# Editing a nanobody against a LuxR-family regulator

The target was a LuxR-family transcriptional regulator from Cellulomonas fimi.

Target sequence: MSMLETRETAGTVTEALTRRERVVLGELAEDVTLEEIATRLFVTRNTVKSQVRSVYRKIGVSTRAEAVAWAVAHGIR

Starting nanobody, numbered sequentially along the chain: QVQLVESGGGLVQAGGSLRLSCAASGSISSDSEPGWYRQAPGKERELVAAIDSDGELYYADSVKGRFTISRDNAKNTVYLQMNSLKPEDTAVYYCNFMEEDEGDEYVDYTSYWGKGTPVTVSS

Here is the predicted structure of the unmutated complex.
């Protein structure tokens, strides 16, 4: 069951994600490492890791594959 | 095998308090990240509160200022102090521990879930 059960609230789960978290989630859909994401976003690998962890908790997943599936299902990327 | 045992749920009047406890088996890493989720009938499970491996705290907007998550690493136990309870807080509460899997390129976690403890807040 997705955390986004309705779109009438104009992306309620998207509002729970910060701007940086939404960007990081979009990057996870590509086959890139955390270090590569960090380079692209001009942040440290630890910052990316922290953002990924926060995204996973907020959308209720624990793996990258699940996060990517969630993003696709919800039109992110 | 990791086992999580929740306790402390029950029936409480609106405005009241409950303290949930979740004891993890001794096989869980001290670096694991605990959290509390809740699921009301007919709704999706939602994150309520969490502690990351750096000790930073997260709370859902709906519980900020009323709920406090804490952890006792010596006992492998996480707590949720719930104050000023409202009927909207009625749900089954699940504790969760997330352990980071090994890997240099990706971050995946293994999640362990409790069986849940029901909380009913009467008006």
């Amino acid at each position: 069951m997705s955390m986004l059960e309705t779109r009438e609230t104009a992306g309620t789960v998207t509002e729970a994600l910060t701007r940086r978290e939404r960007v990081v989630l979009g990057e996870l859909a590509e086959d890139v490492t955390l270090e590569e994401i960090a380079t692209r976003l001009f942040v440290t690998r630890n910052t990316v890791k922290s953002q990924v962890r926060s995204v996973y908790r907020k959308i209720g997943v624990s793996t990258r594959a699940e996060a990517v599936a969630w993003a696709v299902a919800h039109g992110i990327r | 095998q990791v086992q999580l045992v929740e306790s402390g749920g029950g029936l409480v009047q609106a405005g009241g308090s409950l303290r949930l406890s979740c004891a993890a088996s001794g096989s869980i890493s001290s670096d694991s990240e605990p959290g509390w989720y809740r699921q009301a009938p007919g709704k999706e499970r939602e994150l309520v509160a969490a502690i990351d491996s750096d000790g930073e705290l997260y709370y859902a907007d709906s519980v900020k200022g009323r709920f406090t998550i804490s952890r006792d690493n010596a006992k492998n136990t996480v707590y949720l102090q719930m104050n000023s309870l409202k009927p909207e807080d009625t749900a089954v509460y699940y504790c969760n521990f997330m352990e980071e899997d090994e890997g240099d390129e990706y971050v995946d976690y293994t999640s362990y879930w409790g069986k849940g403890t029901p909380v009913t807040v009467s008006s």

All structures and binding outcomes here were computed predictions, not measurements.

## CDR2 and CDR3 at the target surface

The first variant changed serine 53 to tryptophan in CDR2 and serine 111 to asparagine in CDR3. The predicted call was reduced binding. The serines had only grazed target Arg53 and Ser62, respectively, and the edited nanobody could not be placed reliably. Added bulk may have interfered, but neither edit could be blamed alone, and the starting design stayed.

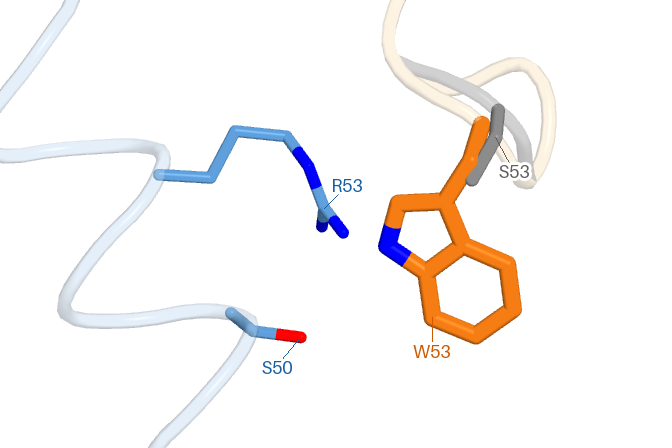
Serine 53 to tryptophan near target Ser50 and Arg53, with the old side chain gray, the new one orange and target residues blue. The close-ups each come from a single predicted structure, whose polar contacts are dashed; the text goes by what most predictions agree on, which may be fewer bonds.

For aspartate 108 to glutamine in CDR3, predicted binding was up. Asp108 had rested against target Thr63 and hydrogen-bonded to the Arg64 backbone, whereas Gln108 only brushed that area. Binder Glu33 also lost its packing against target Arg53. The gain may have come from the framework, where Tyr37 now met target Gly60 and Glu44 hydrogen-bonded to target His74. The edit was carried forward.

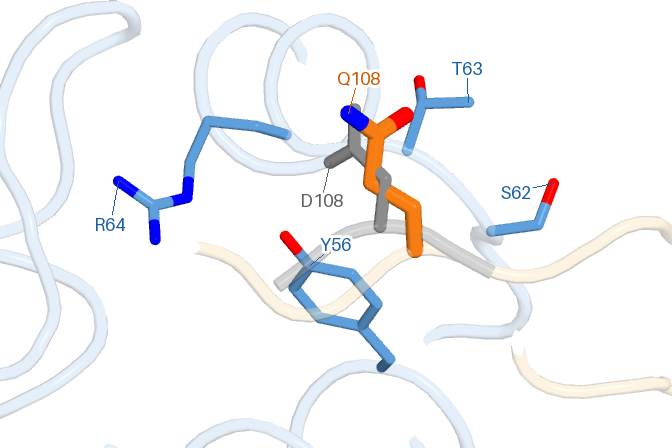
Aspartate 108 to glutamine, with target Tyr56, Ser62, Thr63 and Arg64.

## CDR3 along the target's basic helix and nearby loops

Tyrosine 109 to leucine amounted to a large predicted setback. Tyr109 had lain against target Tyr56 and Ser62, sharing a backbone hydrogen bond with the latter. Leucine touched target Arg53 and Tyr56 but lost Ser62, and binder Tyr37 left target Gly60. The aromatic ring probably helped seat the backbone.

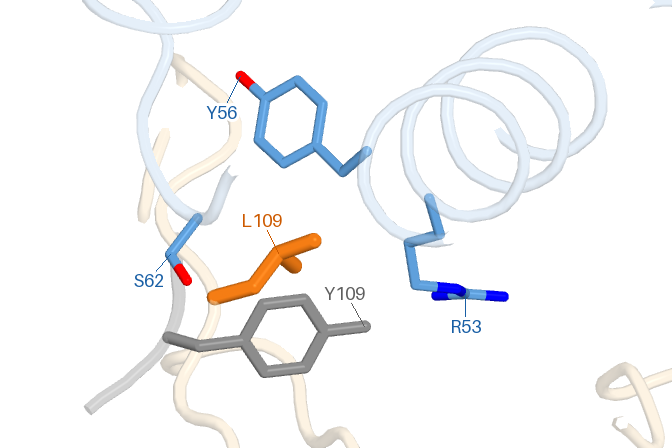
Tyrosine 109 to leucine, with target Arg53, Tyr56 and Ser62.

With tyrosine 106 to valine, predicted affinity sank below that of the best design so far. Tyrosine had covered target Asp31, Val32, Thr33 and Arg64, while valine scarcely reached Arg64. Neighboring binder Glu105 also lost its backbone hydrogen bond to target Leu34. A short side chain branching close to the backbone seemed unable to span this patch.

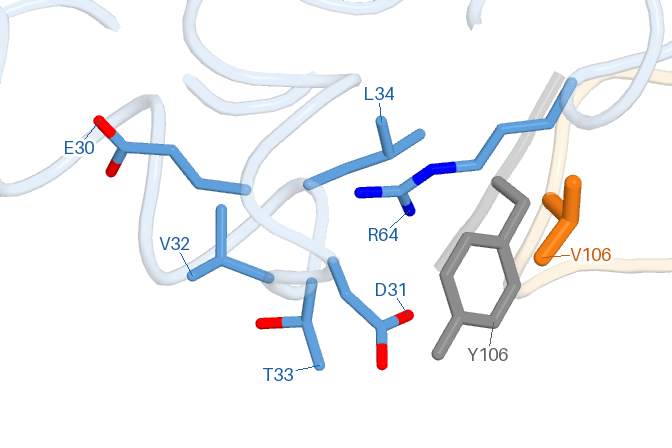
Tyrosine 106 to valine, with target Glu30 through Leu34 and Arg64.

Next came glutamate 100 to aspartate, which was predicted to reduce binding sharply. Both acids formed salt bridges with target Lys49 and Arg53, so charge pairing did not explain the drop. Binder Met98 gained contact with target Arg57, but binder Glu105 lost its backbone bond to target Leu34. The shorter acid may have tugged the loop out of position.

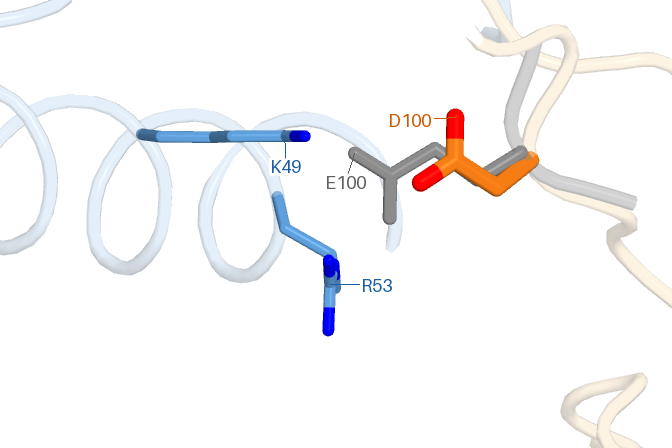
Glutamate 100 to aspartate, with target Lys49 and Arg53.

The call for aspartate 104 to glutamate was flat predicted binding. Glutamate gave up a salt bridge with target Lys49 but kept the hydrogen bond from its own backbone to target Arg45, suggesting that the bridge added little. Asp104 stayed.

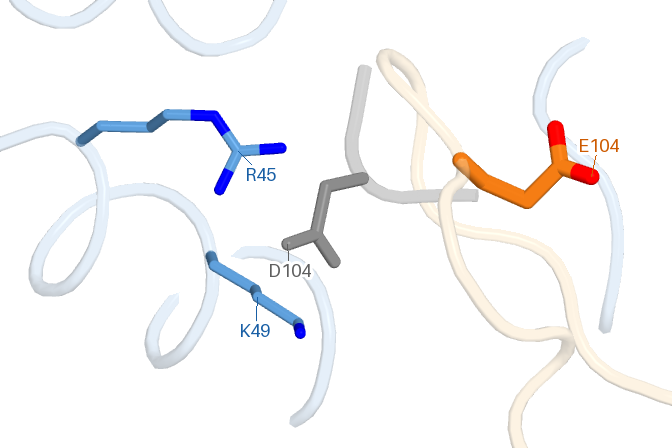
Aspartate 104 to glutamate, with target Arg45 and Lys49.

Valine 107 to leucine was a predicted improvement and was kept. Valine had touched target Leu34, Val52, Arg53 and Tyr56. Leucine lay against target Lys49, Val52 and Arg53, its backbone still bonded to Tyr56. Its longer reach may have suited the nonpolar stems of the lysine and arginine. Binder Met98 also met target Ser62 and binder Gln108 bonded to the target Arg64 backbone, although binder Glu100 lost its bridge to target Arg53.

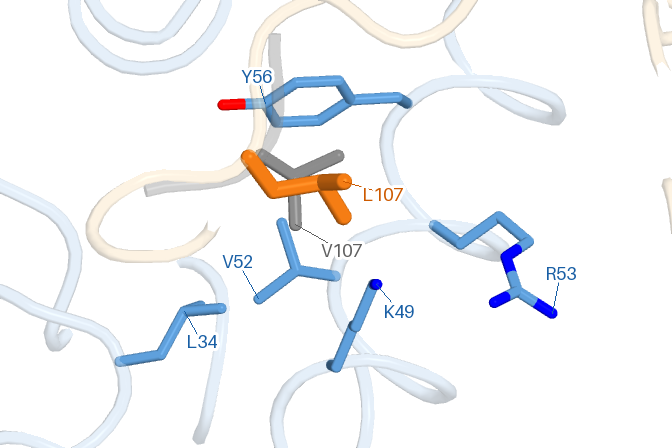
Valine 107 to leucine, with target Leu34, Lys49, Val52, Arg53 and Tyr56.

On reverting glutamine 108 to aspartate, expected affinity stayed level with the best design so far. Both residues touched target Thr63 and bonded to the Arg64 backbone. Binder Tyr37, Glu44 and Met98 lost contacts without evident cost. Gln108 remained, though its earlier advantage was not apparent beside Leu107.

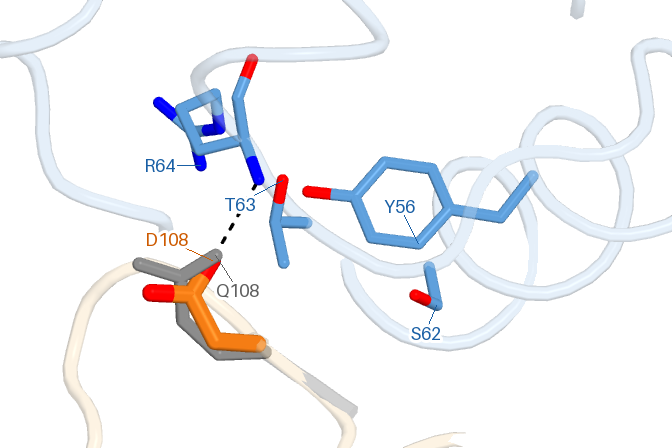
Glutamine 108 to aspartate, with target Tyr56, Ser62, Thr63 and Arg64.

## The CDR2 edge and the target loop around Ser62

Another variant changed glutamate 56 to serine in CDR2. It was predicted to do essentially nothing to binding and was not kept. Neither residue made a lasting contact with the target, so removing the charge probably disturbed little.

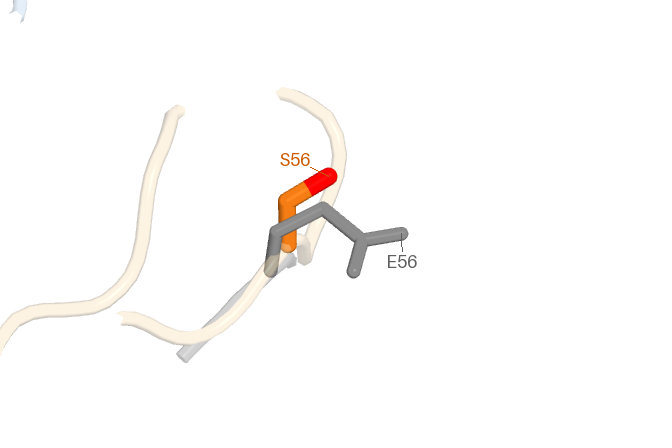
Glutamate 56 to serine, with no target residue near enough to draw.

For serine 111 to tyrosine, predicted binding was far down. Ser111 had lightly touched target Ser62, and with tyrosine no dependable binding arrangement emerged. This single edit suggested that there was little room for a ring at this end of CDR3.

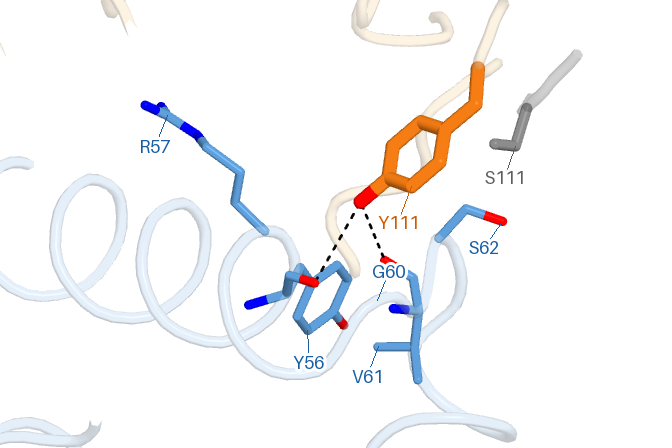
Serine 111 to tyrosine, with target Tyr56, Arg57 and Gly60 through Ser62.

Together, tyrosine 106 to leucine and serine 111 to alanine gave a predicted improvement. Leu106 let go of target Val32 but retained Asp31, Thr33 and Arg64, and its backbone gained a hydrogen bond to Arg64. Ala111, like serine, only skimmed target Ser62. Leucine may have supplied the reach that valine lacked, but neither edit was tested alone. Both were carried forward.

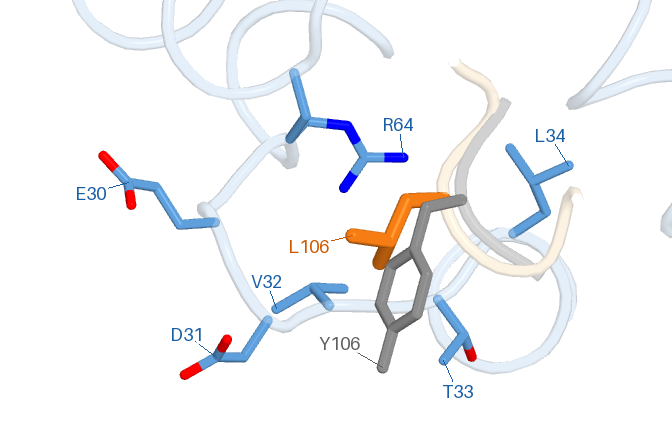
Tyrosine 106 to leucine, with target Glu30 through Leu34 and Arg64.

Combining glutamate 56 to serine with glutamine 108 to aspartate left modeled affinity level with the best design so far. Ser56 made no steady contact, and Asp108 reproduced glutamine's contacts with target Thr63 and Arg64. Binder Tyr37 and Leu106 slipped off target Gly60 and Thr33, respectively, without a clear penalty. Neither edit was adopted.

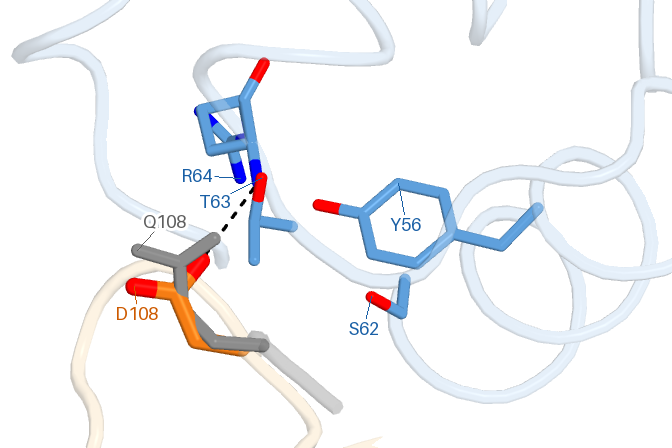
Glutamine 108 to aspartate in the paired variant, with target Tyr56 and Ser62 through Arg64.

Glutamine 108 to aspartate was then tried alone, and the prediction was no real change. Packing against target Thr63 and the bond to the Arg64 backbone persisted, so either an amide or an acid appeared to serve. Gln108 stayed.

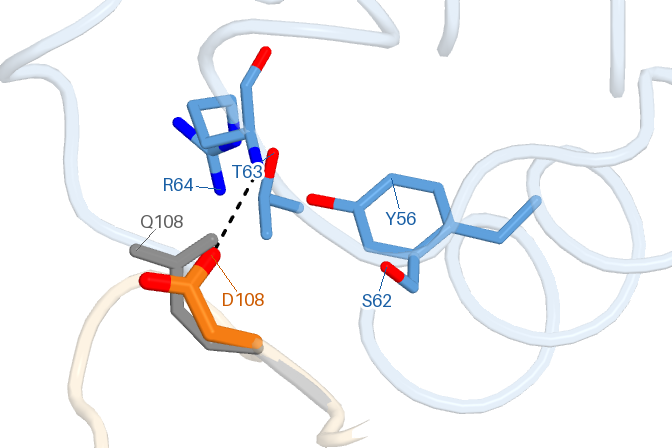
Glutamine 108 to aspartate alone, with target Tyr56 and Ser62 through Arg64.

For glutamate 56 to serine alone, computed binding was flat. The position remained out of steady contact, and a new hydrogen bond from binder Tyr109 to target Arg53 brought no evident benefit. Glu56 was retained.

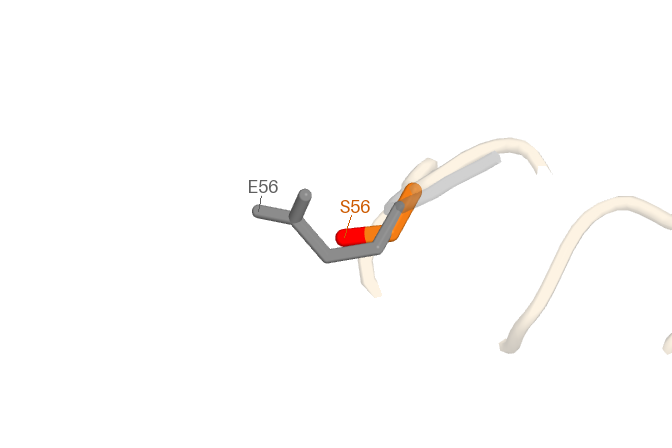
Glutamate 56 to serine, with no target residue within drawing range.

Alanine 111 to arginine was a large predicted setback. Where alanine had hardly met target Ser62, arginine pressed against Gly60, Val61 and Ser62, hydrogen-bonding to Ser62 and the target backbone at Tyr56 and Val61. However, binder Tyr37, Glu44 and Met98 lost their packing against target Gly60, Val13 and Ser62, respectively. The long side chain probably made its contacts by displacing more useful ones.

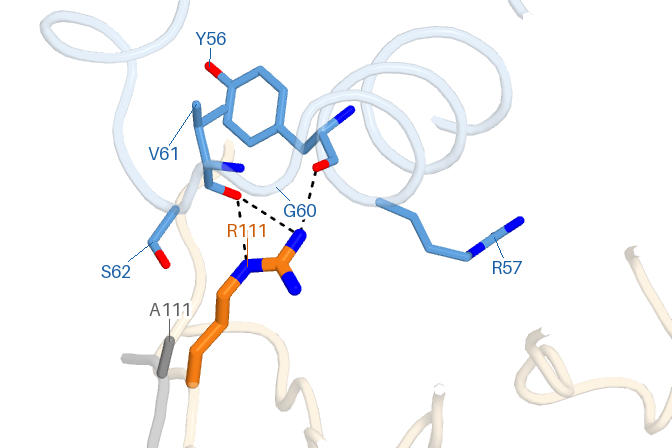
Alanine 111 to arginine, with target Tyr56, Arg57 and Gly60 through Ser62.

## CDR1 and the middle of CDR3

With glycine 35 to proline in CDR1 and leucine 107 to arginine in CDR3, predicted affinity sank far below that of the best design so far. Pro35 leaned on target Arg57, which glycine had only grazed. Arg107 abandoned leucine's site, bonding to the target backbone at Glu30 and Arg64 while bringing its positive charge close to that of Arg64. The nanobody shifted, and its Tyr37 and Glu44 lost contacts. Repulsion, lost nonpolar packing or proline's rigidity could each have contributed.

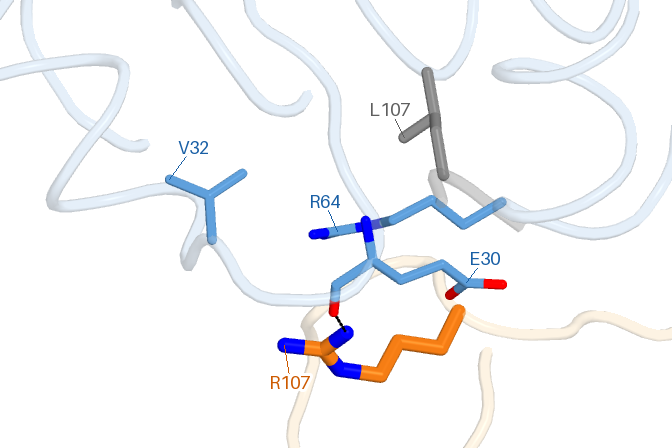
Leucine 107 to arginine, with the old binder overlaid on the new pose near target Glu30, Val32 and Arg64.

Leucine 107 to methionine came next, and the predicted call was reduced binding. Methionine preserved leucine's contacts with target Leu34, Lys49, Val52 and Arg53 and added packing against Tyr56, while binder Leu106 lost target Thr33. The contacts did not clearly explain the decline, though a more flexible chain may have cost more to hold still.

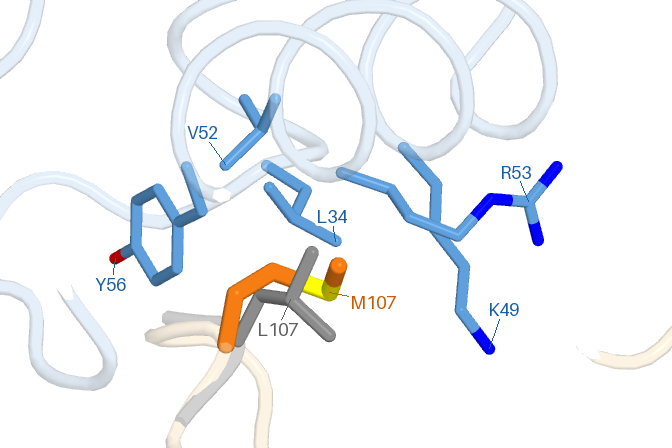
Leucine 107 to methionine, with target Leu34, Lys49, Val52, Arg53 and Tyr56.

For aspartate 104 to asparagine, predicted binding was flat. The neutral amide lost salt bridges with target Arg45 and Lys49, but its backbone still bonded to Arg45. As with glutamate here, the backbone seemed to matter more than the bridges. Asp104 stayed.

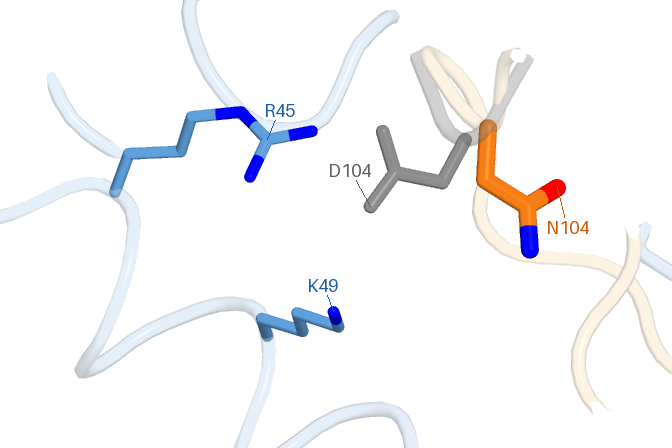
Aspartate 104 to asparagine, with target Arg45 and Lys49.

## The whole interface

The best design overall carried tyrosine 106 to leucine, valine 107 to leucine, aspartate 108 to glutamine and serine 111 to alanine. It was predicted to bind far better than the start, with moderate confidence in the modeled interface.

Final sequence: QVQLVESGGGLVQAGGSLRLSCAASGSISSDSEPGWYRQAPGKERELVAAIDSDGELYYADSVKGRFTISRDNAKNTVYLQMNSLKPEDTAVYYCNFMEEDEGDELLQYTAYWGKGTPVTVSS

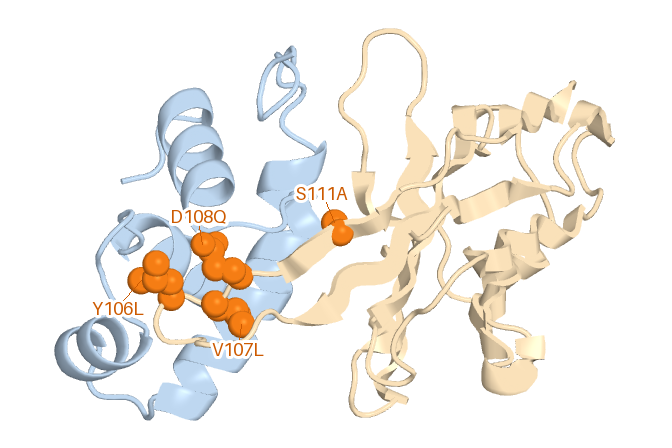
The final complex, with the target pale blue, the binder pale orange and side chains that differ from the start as orange spheres.

The predictions favored a binder whose CDR3 carried much of the interface: leucine at 106 against target Asp31, Thr33 and Arg64, leucine at 107 in the patch around target Val52, and tyrosine at 109 against target Tyr56 and Ser62. They preferred glutamate to aspartate at 100, opposite target Lys49, and a small residue at 111, which appeared to let binder Tyr37, Glu44 and Met98 reach the target. Binder Glu33, Leu47, Ala50 and Tyr58 covered target Arg57 and Lys58 but were never varied.

Binder positions 56, 104 and, in later designs, 108 tolerated the polar alternatives tried. The predictions argued against bulk at 111, valine at 106, leucine at 109 and methionine at 107, and against arginine at 107 paired with proline at 35.